The starting design is a helical minibinder of 91 residues, modelled with its second and third helices against a mostly helical patch of the dehydratase aurZ.

Target sequence: MSPHSDTQETSHEATVTGQPDTLVCLTITAYKKPSLSEKEYRHHMTKVHAKLVSPLMEEYGIVRYTMTHNTKETRPMLYQLYDPQFSNQSDYDCIVQFIFKDIKDFLRMKADPRFLEKVAPDHVNFADTKRSTMTVGYYEEFVNDGKVVPKD

Starting binder: SEEEDEKYFKKVLEEIYEMSLKELKKKYKKSEKEIKKLIDEAMKPLEPYLKEIVFLFLEIVKKRKGGESFKKQSKKLINFLKNELLNQIPI

Predicted structure:
């Protein structure tokens, strides 16, 4: 019977077709160029590089762009946790994360002539790219800005 | 057209290949034949990514009017992709 617009009512189809609430996270474990101090690296990453790329990220719909710097000051803080699982520390200098709805948005940004001209050349100034590793995964929040995220 | 985009892509591949060969010959004491083998091995798995980037670049450039000439923008794309390729070569 054609009135099975009930099949049309399957919110399941809408949720399967890439609803905006499906988020993907690209994570990069990054290493500083050996010629830079930690302080110089963090300054360049946060005050120079992020400033160059953030407007393009906004234009291409990147949801979130974050950096977490591991420094000589923060690494010892793990010992305060007294948990054996924290005894094996990673050696990367920074975790960079990008959250987007579709990896194609990130690819479009990378292909933009403005990225190619201004952003890509800057990587030689701070990055040891041969050491970097990457993962891609699904991103979900459960607490945001100190509040439990409603899940239904 | 899609045929013109494919022709451009093949030109880009050829150019990044020649640029990579030139750079690696300067840096390493390997024979030209050995270097070409390394480039071929890196390029084969990378080609789908290279194609995606090139086609997205063309799409973006066609939509955006003004700014730098296509020739200047293409040169920056080619240099970027050459560096991406070199980054995949283990030497």
């Amino acid at each position: 019977m054609s009135p099975h617009s009930d099949t049309q009512e399957t919110s399941h189809e809408a949720t399967v077709t890439g609803q905006p609430d499906t988020l993907v996270c690209l994570t990069i474990t990054a290493y500083k160029k050996p010629s830079l101090s930690e302080k110089e690296y963090r300054h360049h990453m946060t005050k120079v590089h992020a400033k160059l790329v953030s407007p393009l990220m906004e234009e291409y719909g990147i949801v979130r762009y974050t950096m977490t710097h591991n420094t000589k000051e923060t690494r010892p803080m793990l010992y305060q946790l007294y948990d054996p699982q924290f005894s094996n520390q990673s050696d990367y200098d920074c975790i960079v994360q990008f959250i987007f709805k579709d990896i194609k948005d990130f690819l479009r940004m990378k292909a933009d002539p403005r990225f190619l001209e201004k952003v890509a050349p800057d990587h030689v100034n701070f990055a040891d790219t041969k050491r970097s590793t990457m993962t891609v995964g699904y991103y979900e929040e459960f607490v945001n800005d100190g509040k439990v995220v409603p899940k239904d | 057209s899609e045929e013109e985009d494919e022709k451009y892509f093949k030109k880009v591949l050829e150019e990044i290949y020649e640029m990579s060969l030139k750079e690696l010959k300067k840096k390493y004491k390997k024979s030209e034949k050995e270097i070409k083998k390394l480039i071929d091995e890196a390029m084969k798995p990378l080609e789908p990514y290279l194609k995606e980037i090139v086609f997205l670049f063309l799409e973006i450039v066609k939509k955006r009017k003004g700014g730098e000439s296509f020739k200047k923008q293409s040169k920056k794309l080619i240099n970027f992709l050459k560096n991406e390729l070199l980054n995949q070569i283990p030497i």

All structures and binding effects here are computed estimates that still await testing in the laboratory.

Residues numbered above 100 belong to the target, and lower numbers belong to the binder unless stated otherwise. Binder helix 2 lays nonpolar side chains across L107, A111, P113 and L116. Helix 3 also covers P113 and L116, forms salt bridges with K110 and E117, and ends in hydrogen bonds to T129 and K130. Each trial is compared with the working design, the best one so far.

## Trial 1: E68->R + Q73->Y + E84->M + I89->M

Loop residue E68 lies near the like-charged E117, Q73 rests on P113, E84 pairs with K110, and I89 makes a backbone hydrogen bond to K130. The variant scores far below the working design, and no reliable bound pose emerges. Losing the E84 salt bridge may contribute, but the replacements cannot be separated.

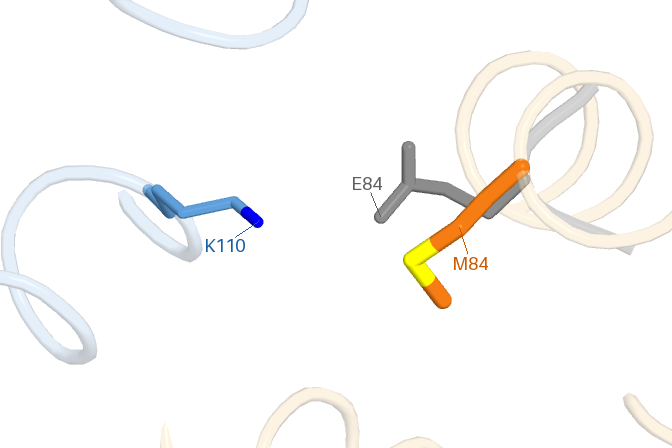
E84->M near target K110, overlaid on the earlier pose, with the old side chain gray, the new one orange and the target blue. Here and below, any dashes link polar atoms that lie close in one sampled model; the discussion ignores those that don't recur across predictions.

## Trial 2: Y49->Q

On helix 2, Y49 leans against L107 and hydrogen bonds to K110. Glutamine scores far below tyrosine, leaving the binder's placement uncertain. An amide can still hydrogen bond, so the likely loss is the ring's reach and packing surface.

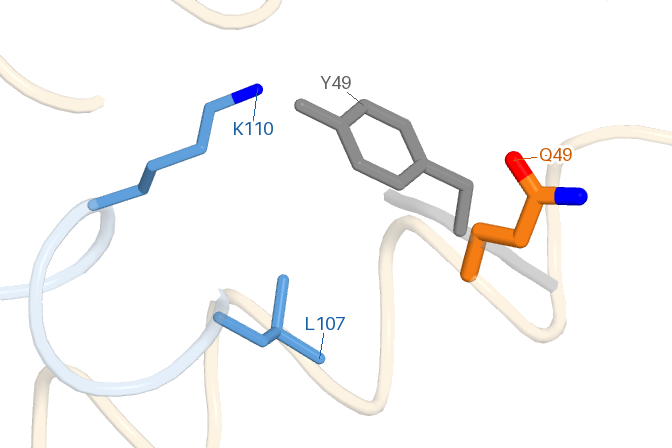
Y49->Q beside target L107 and K110.

## Trial 3: I53->V + E84->L + N87->I + I89->V

I53 covers A111, E84 pairs with K110, and N87 and I89 hydrogen bond to T129 and K130 respectively. This set scores far below the working design, with no dependable pose. Nonpolar side chains at 84 and 87 cannot keep the original polar bonds, which is one plausible cost.

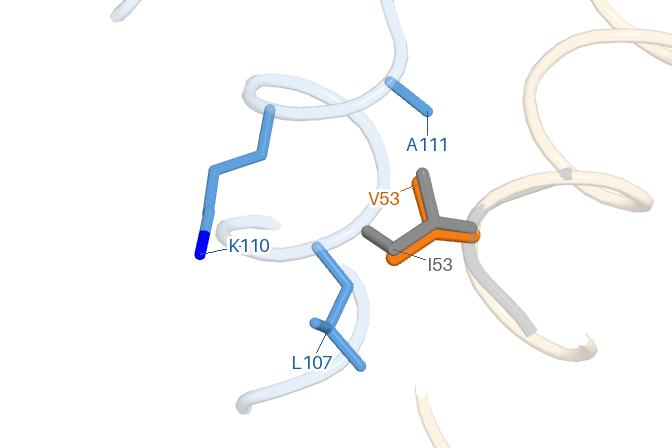
I53->V overlaid on the earlier pose, with target L107, K110 and A111.

## Trial 4: I60->R + E68->V + L77->F + I89->A

I60 touches R108, A111 and D112, while E68 sits near E117, L77 meets L116, and I89 bonds to K130 through the backbone. The result scores far below the working design.

The binder shifts. R60 forms salt bridges with target E59 and D112 and a hydrogen bond with target Y60, but approaches the positive R114. F77 touches A111 and L116, V68 only grazes E117, and A89 has no lasting contact. E52 trades K104 for R108, and Y49 loses its bond to K110. The new polar contacts apparently fail to repay the disruption.

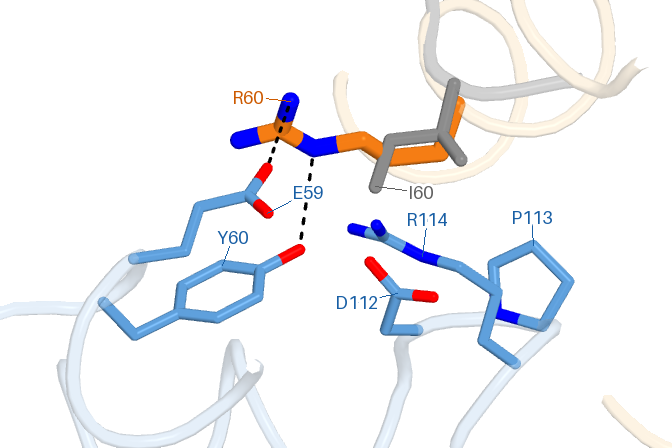
I60->R with target E59, Y60, D112, P113 and R114, the old binder overlaid on the new pose.

## Trial 5: Y49->Q + K76->E + L77->G + N87->H

Y49 contacts L107 and K110, K76 pairs with E117, L77 covers L116, and N87 bonds to T129. Together the replacements score far below the working design and yield no trustworthy complex. Y49->Q could suffice, as trial 2 shows. Glycine may also weaken helix 3, and E76 could repel E117.

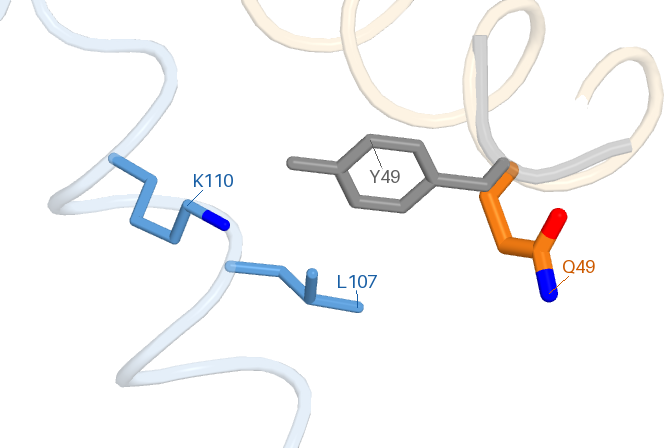
Y49->Q overlaid on the earlier pose, with target L107 and K110.

## Trial 6: I53->W + L77->W

I53 and L77, on neighbouring helices, contact A111 and L116 respectively. The double tryptophan scores far below the working design and cannot be placed reliably. The large rings probably overfill space suited to aliphatic side chains.

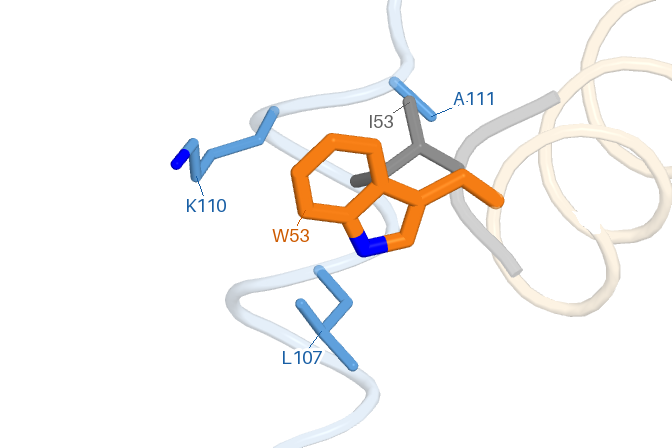
I53->W among target L107, K110 and A111.

## Trial 7: I60->Y

Late in helix 2, I60 fits against R108, A111 and D112. With tyrosine, the binder scores far below the working design and has no clear pose. This site seems to prefer a compact nonpolar group to a long side chain with a polar tip.

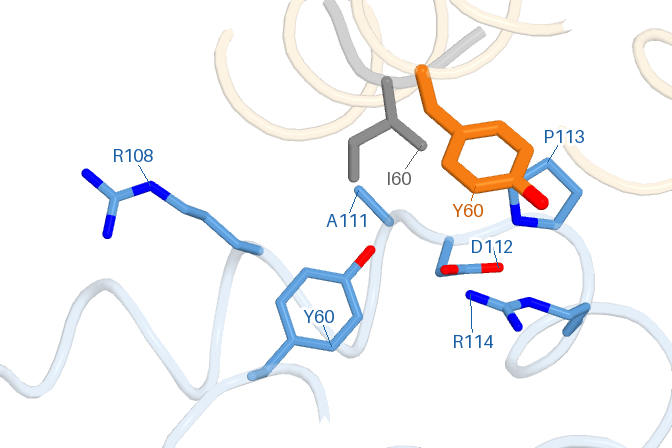
Binder I60->Y with target Y60, R108 and A111 through R114.

## Trial 8: L77->K

L77 makes a leucine-to-leucine contact with L116. Lysine here scores far below the working design, and the pose becomes uncertain. The likely penalty is stripping water from a charge in a nonpolar contact.

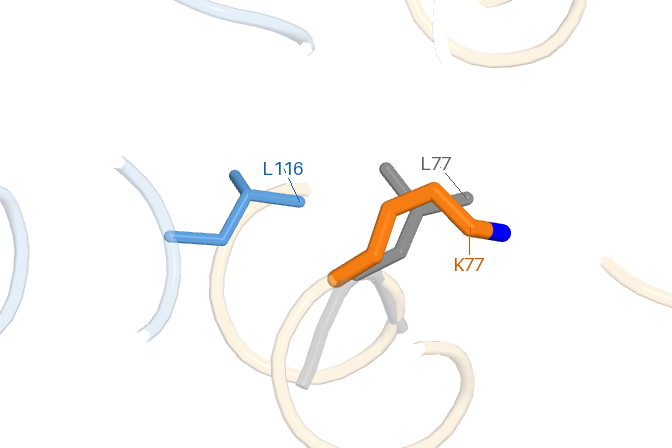
L77->K overlaid on the earlier pose beside target L116.

## Trial 9: F57->W + L77->K

F57, on helix 2, covers P113 and shares L116 with L77. The pair scores far below the working design, again without a reliable pose. Since L77->K is damaging alone, little can be concluded about tryptophan at 57.

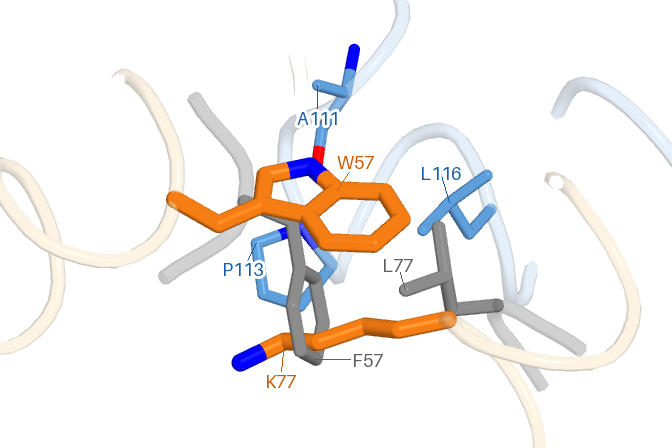
F57->W + L77->K near target A111, P113 and L116.

## Trial 10: Y49->D + E52->W + K76->Y + L77->F

Y49 and L77 touch L107 and L116, while E52 and K76 form salt bridges with K104 and E117. The combination scores far below the working design, with no credible placement. Removing the Y49 ring and both charge pairs may explain this, though no single replacement is isolated.

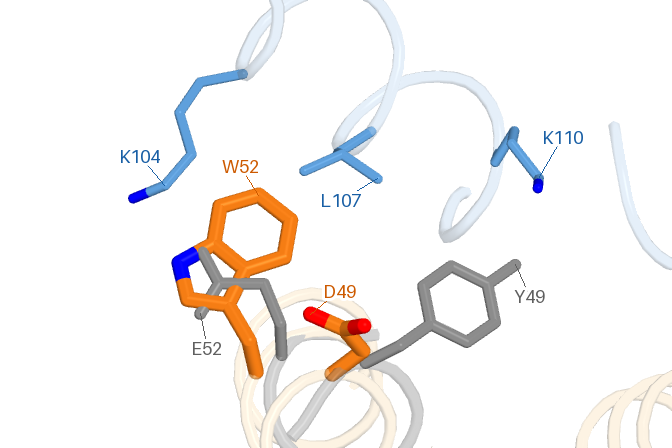
Y49->D + E52->W overlaid on the earlier pose, with target K104, L107 and K110.

## Trial 11: Q73->Y

Q73, on helix 3, lies against P113. Tyrosine scores above glutamine and enters the working design.

Y73 keeps the proline contact, and may offer it more nonpolar surface. Nearby, K72 takes over the E117 salt bridge from K76, E68 is no longer close to E117, K76 reaches L116, and F80 reaches F115. This replacement was also in trial 1, so a poor combination can conceal a useful member.

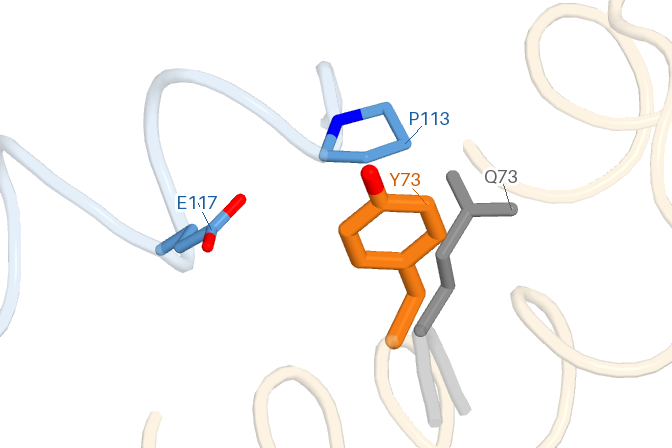
Q73->Y beside target P113 and E117.

## Trial 12: L56->H + F57->L + I60->V + L86->M

L56 covers L107 and R108, F57 covers P113 and L116, and I60 meets A111 and D112. L86 has a backbone hydrogen bond to K130. This variant scores far below the working design and lacks a dependable pose. Making one central side chain polar while shrinking two others probably erodes the nonpolar face of helix 2.

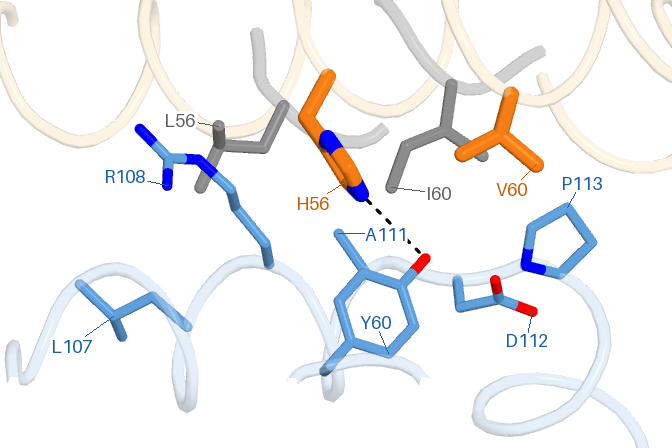
L56->H + I60->V with target Y60, L107, R108 and A111 through P113.

## Trial 13: Y49->Q

With Y73 in place, Y49 still contacts L107 and K110. Once more, glutamine scores far below tyrosine. This time a pose is available: Q49 makes no lasting target contact, and the E84 bridge to K110 disappears, although R64 gains one to target E59. Tyrosine may therefore help position K110 as well as cover L107.

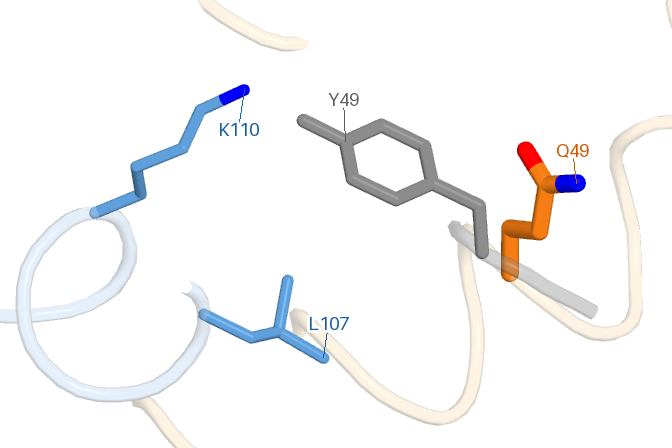
Y49->Q with target L107 and K110.

## Trial 14: D40->K + K76->F

D40, on helix 2, has no persistent target contact, while K76 lies along L116 and E117. The pair scores above the working design, and both replacements are carried forward.

F76 touches the same two residues, and K40 remains out of contact. The K72 salt bridge and the F80 contact with F115 are lost. A phenyl ring plausibly covers L116 better than lysine does, but the charge reversal at 40 could also contribute.

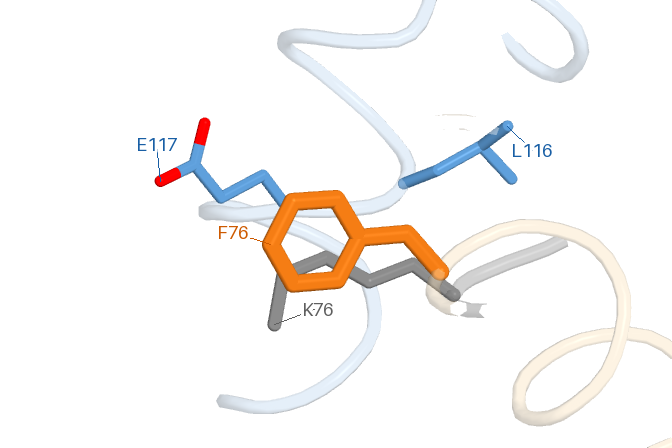
K76->F against target L116 and E117.

## Trial 15: M19->A + Y73->K + F80->A + N83->D

Y73 rests on P113, and F80 on L116 and A120. Neither M19, on helix 1, nor N83, on helix 3, holds a target contact. The variant scores above the working design, so all four replacements are kept.

K73 still meets P113, A80 only brushes L116 and A120, and A19 and D83 stay out of contact. Elsewhere, E52 gains packing with L107, I53 with K110, and R64 pairs with target E59. A smaller residue at 80 might let helix 2 settle better, but the credit cannot be assigned.

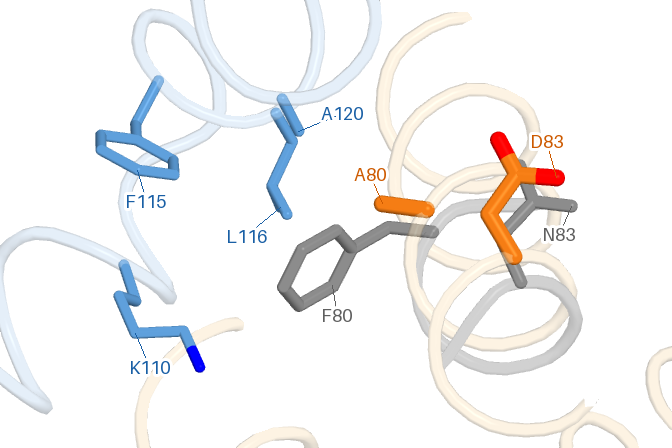
F80->A + N83->D near target K110, F115, L116 and A120.

## Trial 16: K73->Y

K73 lies against P113. Restoring tyrosine scores about level with the working design, which keeps lysine. Y73 also contacts P113, and E68 is no longer near E117, without evident benefit. Either a ring or the hydrocarbon stem of lysine seems able to cover the proline.

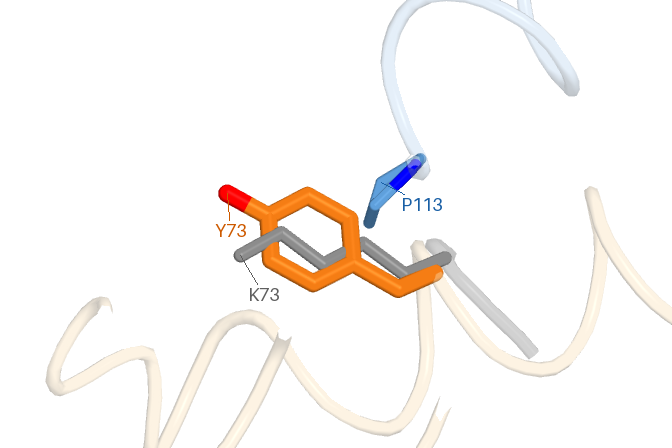
K73->Y beside target P113.

## The final design and its interface

The best design comes from trial 15 and scores far above the start. It carries M19->A + D40->K + Q73->K + K76->F + F80->A + N83->D, and its interface is predicted with confidence.

Final binder: SEEEDEKYFKKVLEEIYEASLKELKKKYKKSEKEIKKLIKEAMKPLEPYLKEIVFLFLEIVKKRKGGESFKKKSKFLINALKDELLNQIPI

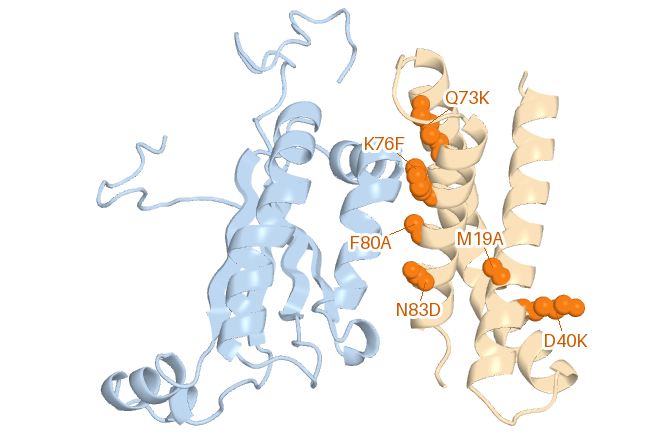
The final complex, with the target pale blue, the binder pale orange and side chains that differ from the start as orange spheres.

The predictions favor a closely fitted nonpolar face over target L107, A111, P113 and L116. Single replacements give the clearest support to tyrosine at binder position 49, isoleucine at 60 and leucine at 77. I53, L56 and F57 complete that face, though they are tested only in combinations. Helix 3 allows more variety: tyrosine or lysine suits 73, and phenylalanine at 76 and alanine at 80 each belong to a favored set.

Around this centre, the best model has salt bridges from E52, R64 and E84 to target K104, E59 and K110 respectively. L86, N87 and I89 hold the T129 and K130 region through hydrogen bonds. The predictions argue against removing the ring at 49, placing lysine at 77, or crowding the centre with tyrosine at 60 or paired tryptophans at 53 and 77.